A tyrosine in a loop, just ahead of a helix, stands out at this site on the pilus assembly protein PilZ from Sphingobium indicum. The binder is an antibody Fv.

Target sequence: MRHPAQFRTSTLKEPVMLVDLSSAGCRIETTGIHLAEGQRVVVRPQGFEGLCATVIWSDYGAAGLAFETPLYQPLVDHLCRLSNIAAEMTEIAA

Starting design: VH: EVQLVESGGGLVQPGGSLRLSCAASEFTFSSYYMSWVRQAPGKGLEWVSVIFTAGYSLYADSVKGRFTISRDNSKNTLYLQMNSLRAEDTGVYYCARIRGNSLDYWGQGTLVTVSS VL: DIQMTQSPSSLSASVGDRVTITCQASQDISKFLNWYQQKPGKAPKLLIFDATRLQTGVPSRFSASGSGTDFTFTISSLQPEDIATYYCHQSYKSPETFGQGTRLEIK

Computed backbone of the complex, before any changes:
Amino acid sequence: MRHPAQFRTSTLKEPVMLVDLSSAGCRIETTGIHLAEGQRVVVRPQGFEGLCATVIWSDYGAAGLAFETPLYQPLVDHLCRLSNIAAEMTEIAA
Amino acid sequence: EVQLVESGGGLVQPGGSLRLSCAASEFTFSSYYMSWVRQAPGKGLEWVSVIFTAGYSLYADSVKGRFTISRDNSKNTLYLQMNSLRAEDTGVYYCARIRGNSLDYWGQGTLVTVSS
Amino acid sequence: DIQMTQSPSSLSASVGDRVTITCQASQDISKFLNWYQQKPGKAPKLLIFDATRLQTGVPSRFSASGSGTDFTFTISSLQPEDIATYYCHQSYKSPETFGQGTRLEIK
């Protein structure tokens, strides 16, 4: 799964790519942001609302996040479906 | 204690429209996902729709294109607009609060009867 | 769509009996299964969530187990006030679905 998202902390706001989504957490791909382990953040998938999370690990291109409250599982399923539909439409149009 | 009170049910002819309301109190409504579940007389429970906190929504196939779930967070109220009603839409409609992955509080329901 | 099949459809038991109801999902739903009690003329009430966890305020005679496709709900010692219809509910994928219900009566 790959879905555009906005990432936010108290001091920055950046576009990221949301990957590997589950009810417990996700992985984001960044453009070289380094984040502190344990830092509280918000991830907003494009077209959706912000999700509160904590940084579990980070390096200069990716971070693993744990959601503060486990996500409603039908929401996870739905976001994965939207990513698959968007990918299919792009392939068809190309 | 969480309270959910449905209203707006009644008798309507096939093809008609009806708008259900669910007044929420005793919790922070804007922070919770909400759902509609219905029950035909003498039958089991059927999931109808869910709305997320910013208004994004999912529907059962049987109601897509006819029903619209909505919310007004400033009024602590959940809505279900039902258009093109059919006899099979007859039942008690419950609003319910989602916590985690379950429906932890339910209203008492409002009866919708679709009949000639 | 995920089908939820409950067994039995109805059950009569005596006060003090151990009652067991099963629920089978048509595909793996992990732990995303809930149990509700509905008394006649009333709204459903959540008893068990995440397959095994007891909701606050629910008596300890209620319990549940399972994951994946096979789930079990148990009343350890049936009480007169437990007369109801019991539903399982999967909240793994949209559309969410319920079992057809198990009507429980006291002999």

Every structure here is modelled, and every effect on binding comes from a prediction model's assessment of the interface, not from experiment. Numbering is sequential along each chain. Binder residues are marked VH or VL, and unmarked residues are the target's.

That tyrosine is Tyr72. At the start, VH Tyr33, Val50, Phe52 and Ile98 surround it, and VL Glu96 hydrogen-bonds to it. The site also includes loop residues Phe48 and Glu49 and helix residues Gln73, Pro74, Leu75, Asp77, His78 and Arg81.

What happens with VH p.Tyr33Phe and VL p.Glu96Gly?

This candidate ranks far worse than the start. VH Tyr33 in CDR-H1 lies against Tyr72 and Leu75, while VL Glu96 in CDR-L3 bonds to Tyr72 and touches Pro74. Without the hydroxyl and the carboxylate, no reliable binding pose emerges, and either loss could be responsible.

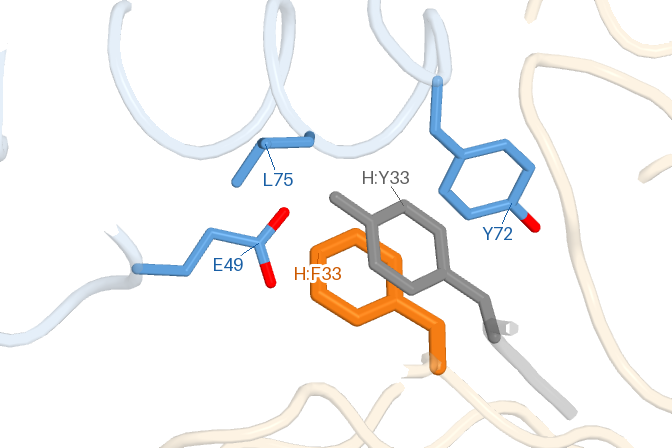
VH p.Tyr33Phe near Glu49, Tyr72 and Leu75, with the old side chain gray, the new one orange and target residues blue. In every panel, a dashed line is a polar contact in that particular model; only those that persist from model to model count as bonds in the text.

How do VH p.Phe52His and VL p.Glu96Asp fare?

They score far below the start. VH Phe52 in CDR-H2 contacts Phe48, Tyr72 and Leu75, but the candidate cannot be placed with confidence. Histidine may be too polar for that patch, or aspartate too short to reach Tyr72.

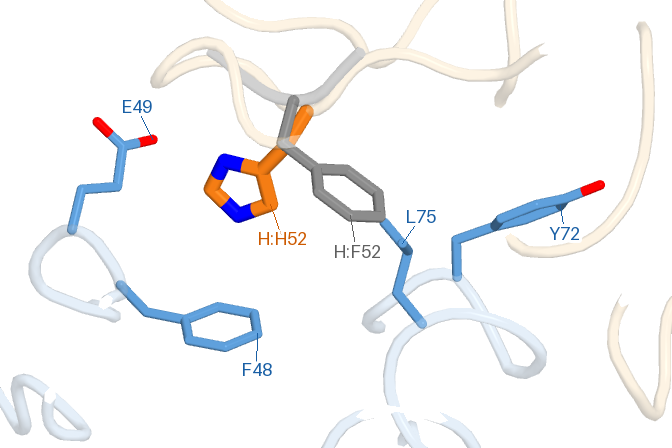
VH p.Phe52His near Phe48, Glu49, Tyr72 and Leu75.

What about VH p.Thr53Lys with VL p.Tyr92Asn?

The pair ranks better and becomes the best design so far. VH Lys53 keeps the backbone hydrogen bond to Glu49 and trades threonine's other bond for packing, while VH Ala54 stops packing there. VL Asn92 only grazes Gln73, where tyrosine rested. A positive charge near Glu49 may help, though no salt bridge appears and the contacts leave the gain unexplained.

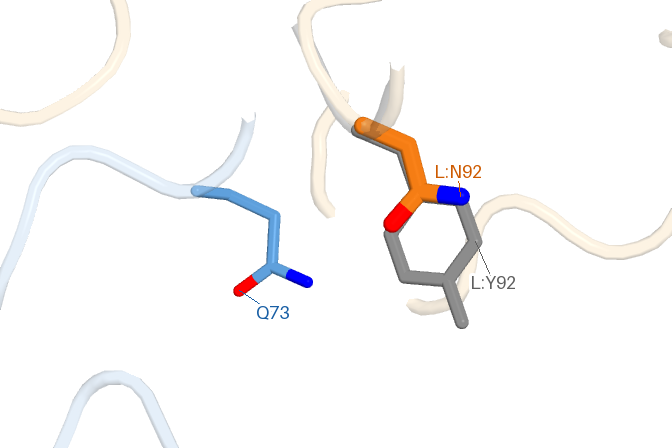
VL p.Tyr92Asn near Gln73.

How does the design respond to VL p.Lys93His and VL p.Glu96Ile?

The result is a large predicted loss. VL His93 adds a hydrogen bond to Asp77, which lysine simply touched. VL Ile96 still meets Pro74 but cannot bond to Tyr72, and VH Tyr56 loses its bond to His78. These losses plausibly outweigh the new bond.

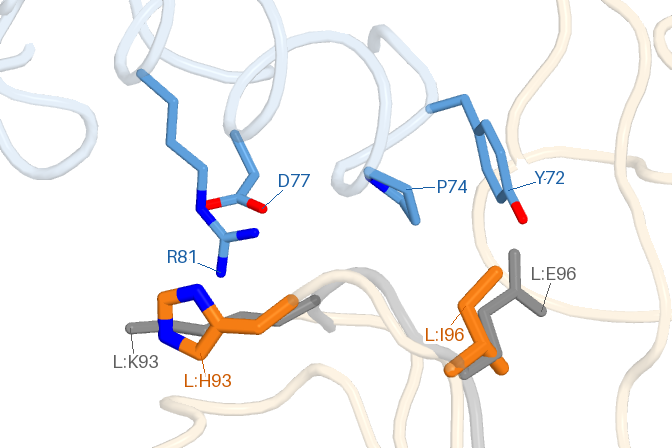
VL p.Glu96Ile and VL p.Lys93His near Tyr72, Pro74, Asp77 and Arg81.

What do VH p.Phe52Tyr and VH p.Leu58Glu do?

The ranking barely moves, so neither is kept. VH Tyr52 preserves the ring's contacts and bonds to the Leu75 backbone. VH Glu58 exchanges packing on His78 for a salt bridge with Arg81. Backbone hydrogen bonds to Glu49 and Arg81 disappear, perhaps cancelling the additions.

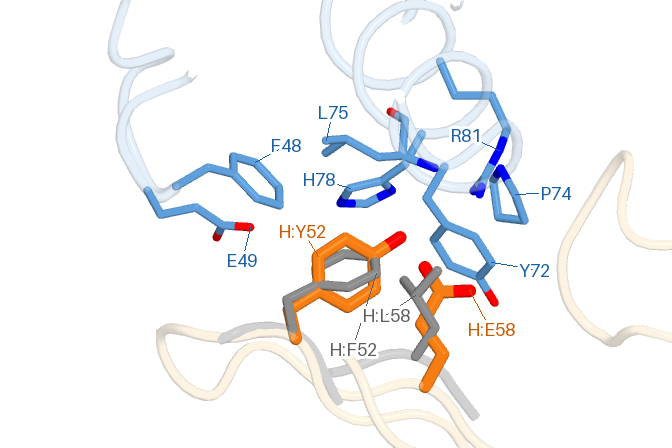
VH p.Phe52Tyr and VH p.Leu58Glu near Phe48, Tyr72, Leu75, His78 and Arg81.

Where do VH p.Tyr33Lys, VH p.Tyr56Ser and VH p.Leu58Gly lead?

They rank far lower, with no dependable pose. In the best design so far, VH Tyr33 bonds to Glu49 and touches Tyr72, VH Tyr56 covers Phe48 and His78, and VH Leu58 also meets His78. Removing two rings and a leucine probably strips away too much packing surface.

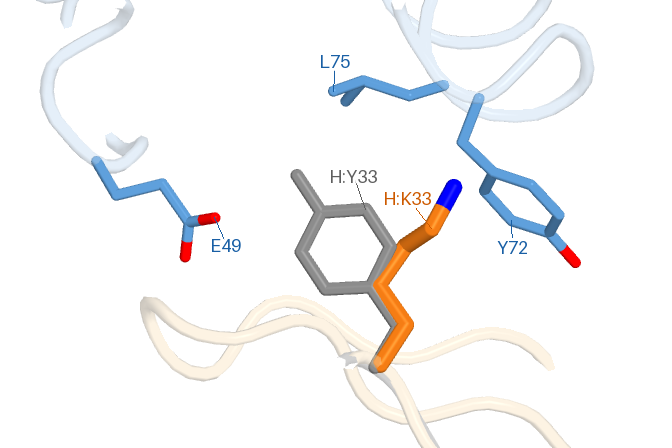
VH p.Tyr33Lys, overlaid on the earlier pose, near Glu49, Tyr72 and Leu75.

What is the effect of VH p.Phe52Trp with VH p.Leu58Phe?

This combination is expected to hurt. Tryptophan extends its reach to Pro74 and His78, and phenylalanine stays against His78. However, VH Lys53 and Ala54 lose their backbone bonds to Glu49, VH Tyr56 loses its bond to His78, and VL Lys93 nears the similarly charged Arg81. The bulkier rings may shift the fit.

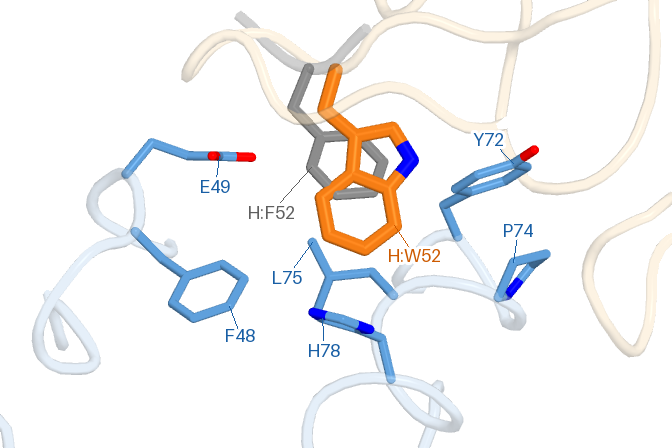
VH p.Phe52Trp near Phe48, Glu49, Tyr72, Pro74, Leu75 and His78.

How do VL p.Phe32Gln and VL p.Glu96Ile compare?

They score below the best design so far. VL Gln32 in CDR-L1 touches Gln73 as phenylalanine does, and VL Lys93 gains a salt bridge with Asp77. Isoleucine again gives up the hydrogen bond to Tyr72, a likely cost in both candidates carrying it.

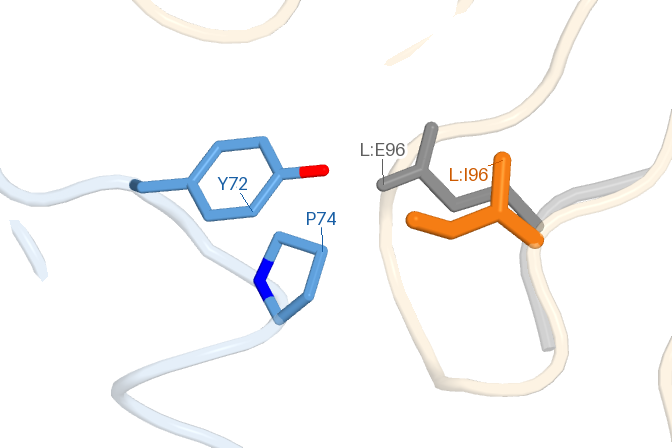
VL p.Glu96Ile near Tyr72 and Pro74.

What comes of VH p.Tyr56Gln and VL p.Phe32Tyr?

A predicted gain follows, and both are carried forward. VL Tyr32 keeps a ring against Gln73 and adds hydrogen bonds to Gln73 and Ser23. VH Gln56 retains Phe48 but releases His78, and the backbone bonds to Glu49 go. The added hydroxyl is a plausible source of the gain, though it is not tested alone.

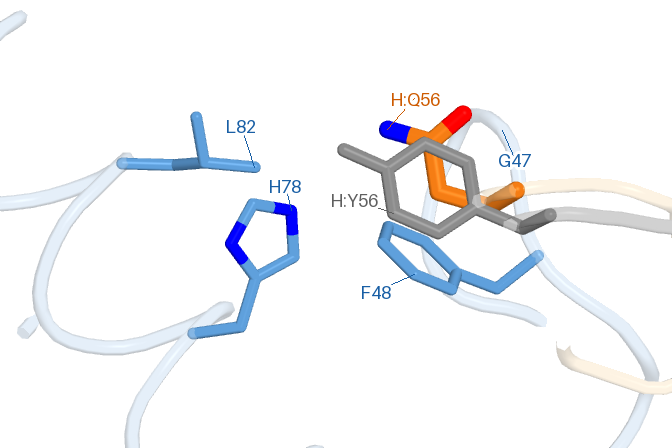
VH p.Tyr56Gln near Gly47, Phe48, His78 and Leu82.

Suppose the replacements are VH p.Tyr33Asp and VH p.Asn101Gly?

The candidate ranks far worse and finds no convincing pose. Aspartate replaces a ring spanning Glu49, Tyr72 and Leu75 with a charge that could repel Glu49. Glycine removes the CDR-H3 side chain that leans on Tyr72 and bonds to the Gln73 backbone.

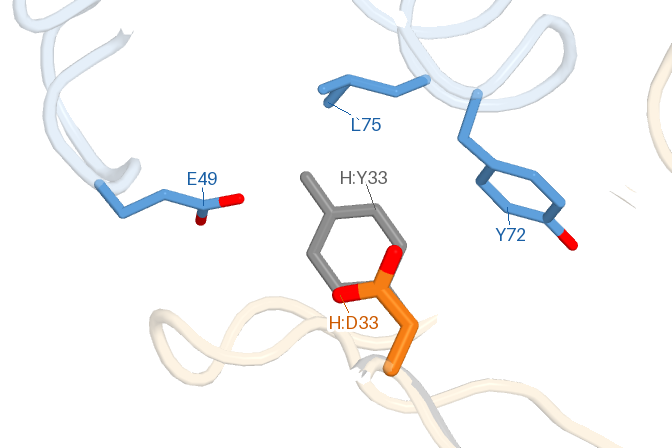
VH p.Tyr33Asp, overlaid on the earlier pose, near Glu49, Tyr72 and Leu75.

What if VH p.Leu58Glu joins VH p.Gly100Lys and VL p.Glu96Ser?

Together they score far below the best design so far. VH Glu58 bonds to His78 and pairs with Arg81, but neither VH Lys100 nor VL Ser96 holds a lasting contact. Tyr72 loses both its bond from VL Glu96 and its packing with VH Val50. Since VH Glu58 also appears in a neutral candidate, the other two are likelier causes.

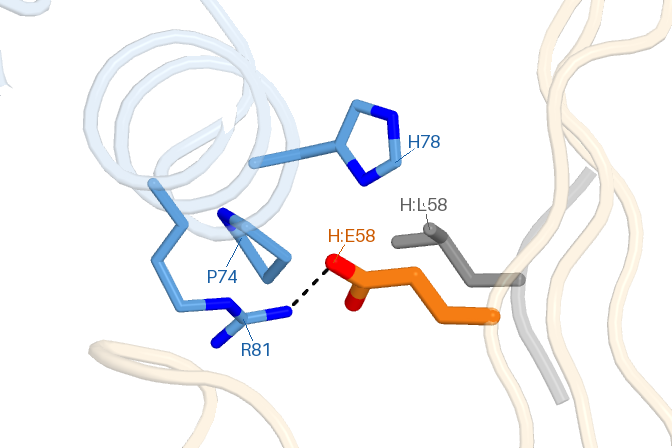
VH p.Leu58Glu near Pro74, His78 and Arg81.

How do VH p.Phe52Lys, VH p.Lys53Arg and VH p.Gln56Ile perform?

The predicted loss is large, and the pose is uncertain. The original three residues contact Phe48, Glu49, Tyr72 and Leu75 between them. A charged lysine in place of the ring on that largely nonpolar patch is the main suspect.

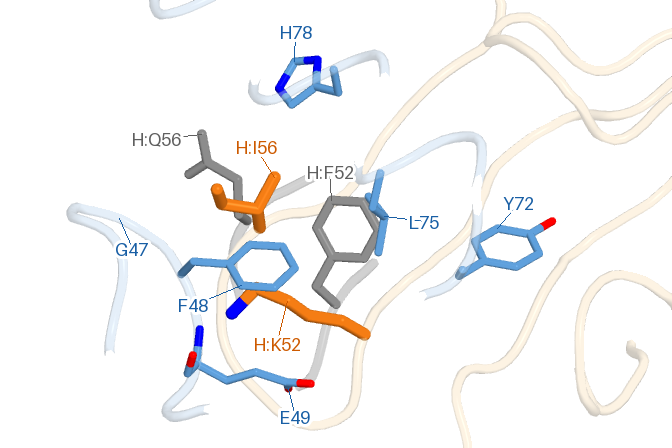
VH p.Phe52Lys and VH p.Gln56Ile near Phe48, Glu49, Tyr72, Leu75 and His78.

What changes with VH p.Asn101Thr and VL p.Lys93Arg?

The design ranks lower. Threonine only brushes Tyr72 and loses asparagine's bond to the Gln73 backbone, perhaps for lack of reach. Arginine turns the Asp77 contact into a salt bridge, but also brings its positive charge close to Arg81.

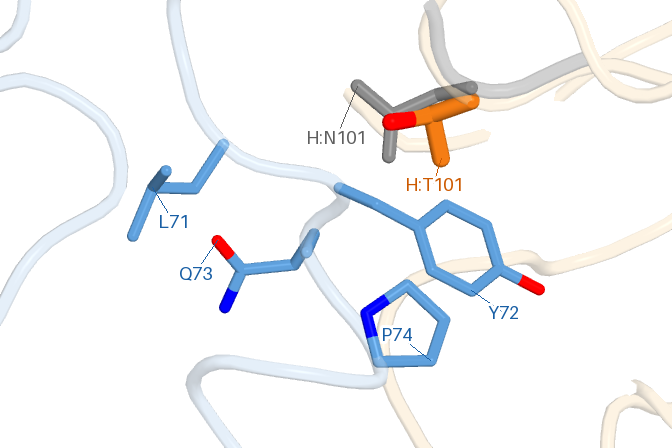
VH p.Asn101Thr near Leu71, Tyr72, Gln73 and Pro74.

And VH p.Tyr33Asn with VH p.Phe52Ile?

These are expected to hurt badly. VH Asn33 gives up Glu49 and Leu75 and scarcely reaches Tyr72. VH Ile52 keeps Tyr72 and Leu75 but misses Phe48. New bonds to Asp77 apparently cannot make up for two missing rings.

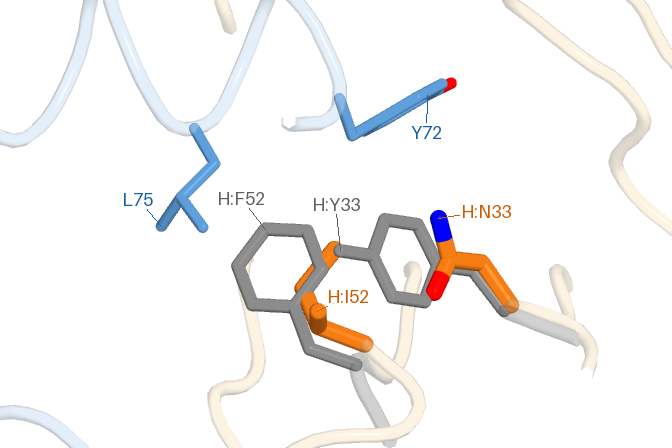
VH p.Phe52Ile and VH p.Tyr33Asn near Tyr72 and Leu75, with the old binder overlaid on the new pose.

What happens when VH p.Tyr33Asn accompanies VL p.Tyr32Gln?

This candidate ranks far worse, with no trustworthy placement. One tyrosine serves Glu49, Tyr72 and Leu75, and the other Ser23 and Gln73. Amides can still form hydrogen bonds, but probably lack the reach and flat surface of these rings.

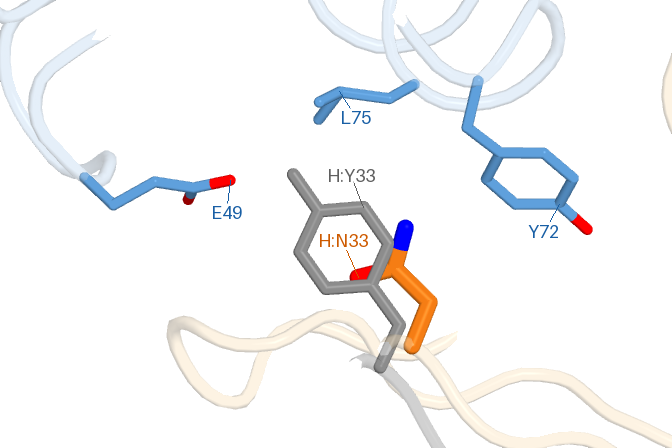
VH p.Tyr33Asn near Glu49, Tyr72 and Leu75.

How do VH p.Ser57Ala, VH p.Leu58Thr and VL p.Ser94Ala turn out?

They score above the best design so far, and all three are kept. VH Ala57 comes within grazing distance of His78, VH Thr58 maintains leucine's contact there, and VL Ala94 preserves a backbone bond to Arg81. VH Phe52 now reaches His78 too. Smaller neighbours may let the ring settle closer, but the contacts single out no replacement.

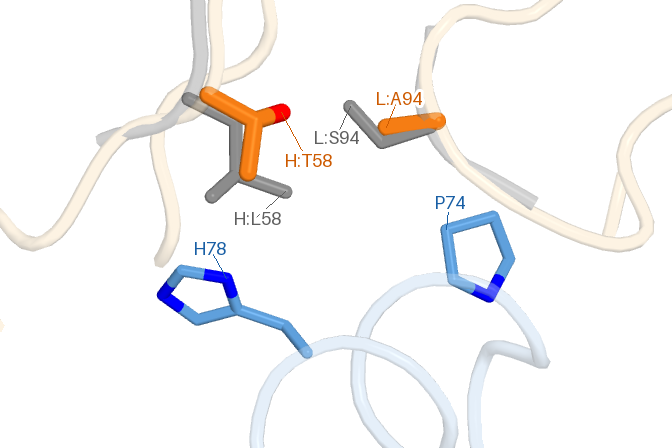
VL p.Ser94Ala and VH p.Leu58Thr near Pro74 and His78.

What follows from VH p.Phe52Asn and VH p.Ile98Val?

The candidate ranks far lower and yields no reliable pose. Asparagine removes the ring touching Phe48, Tyr72, Leu75 and His78, while valine shortens a CDR-H3 side chain resting on Tyr72. Both probably thin the packing around that tyrosine.

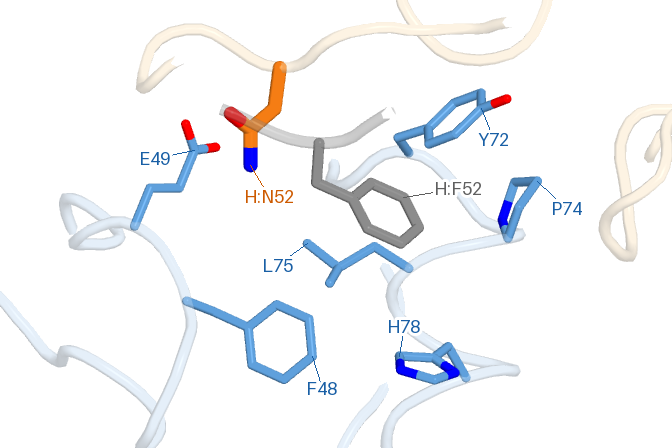
VH p.Phe52Asn near Phe48, Glu49, Tyr72, Pro74, Leu75 and His78.

The best design overall carries VH p.Thr53Lys, p.Tyr56Gln, p.Ser57Ala and p.Leu58Thr, with VL p.Phe32Tyr, p.Tyr92Asn and p.Ser94Ala. It ranks far better than the start, and its predicted interface is moderately confident.

Final design: VH: EVQLVESGGGLVQPGGSLRLSCAASEFTFSSYYMSWVRQAPGKGLEWVSVIFKAGQATYADSVKGRFTISRDNSKNTLYLQMNSLRAEDTGVYYCARIRGNSLDYWGQGTLVTVSS VL: DIQMTQSPSSLSASVGDRVTITCQASQDISKYLNWYQQKPGKAPKLLIFDATRLQTGVPSRFSASGSGTDFTFTISSLQPEDIATYYCHQSNKAPETFGQGTRLEIK

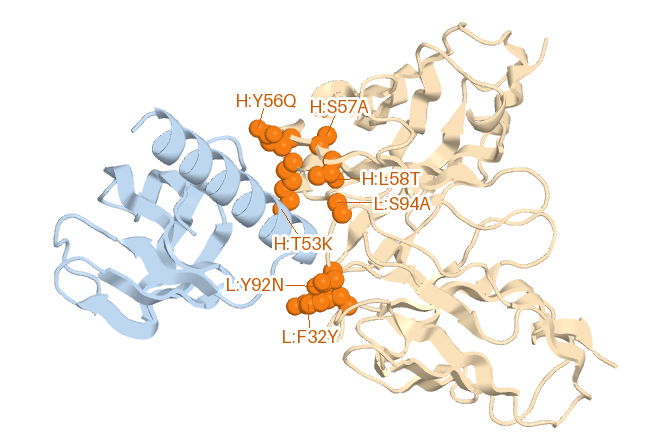
The whole final complex, with the target pale blue, the binder pale orange and side chains that differ from the start as orange spheres.

So what does this target want from a binder?

The predictions favor enclosing Tyr72 with VH Tyr33, a phenylalanine or tyrosine at VH 52, and nonpolar VH Val50 and Ile98. They also favor VL Glu96 bonding to Tyr72, VH Asn101 bonding to the Gln73 backbone, and VL Tyr32 against Gln73. The edges accept more variety, including VH Lys53 by Glu49, VH Gln56 on Phe48 and small residues near His78.

Because replacements always come in groups, these preferences are inferences. The predictions argue against replacing VH Tyr33 or VL Glu96, putting small or charged residues at VH 52, and trading contacts around Tyr72 for salt bridges to Asp77 or Arg81.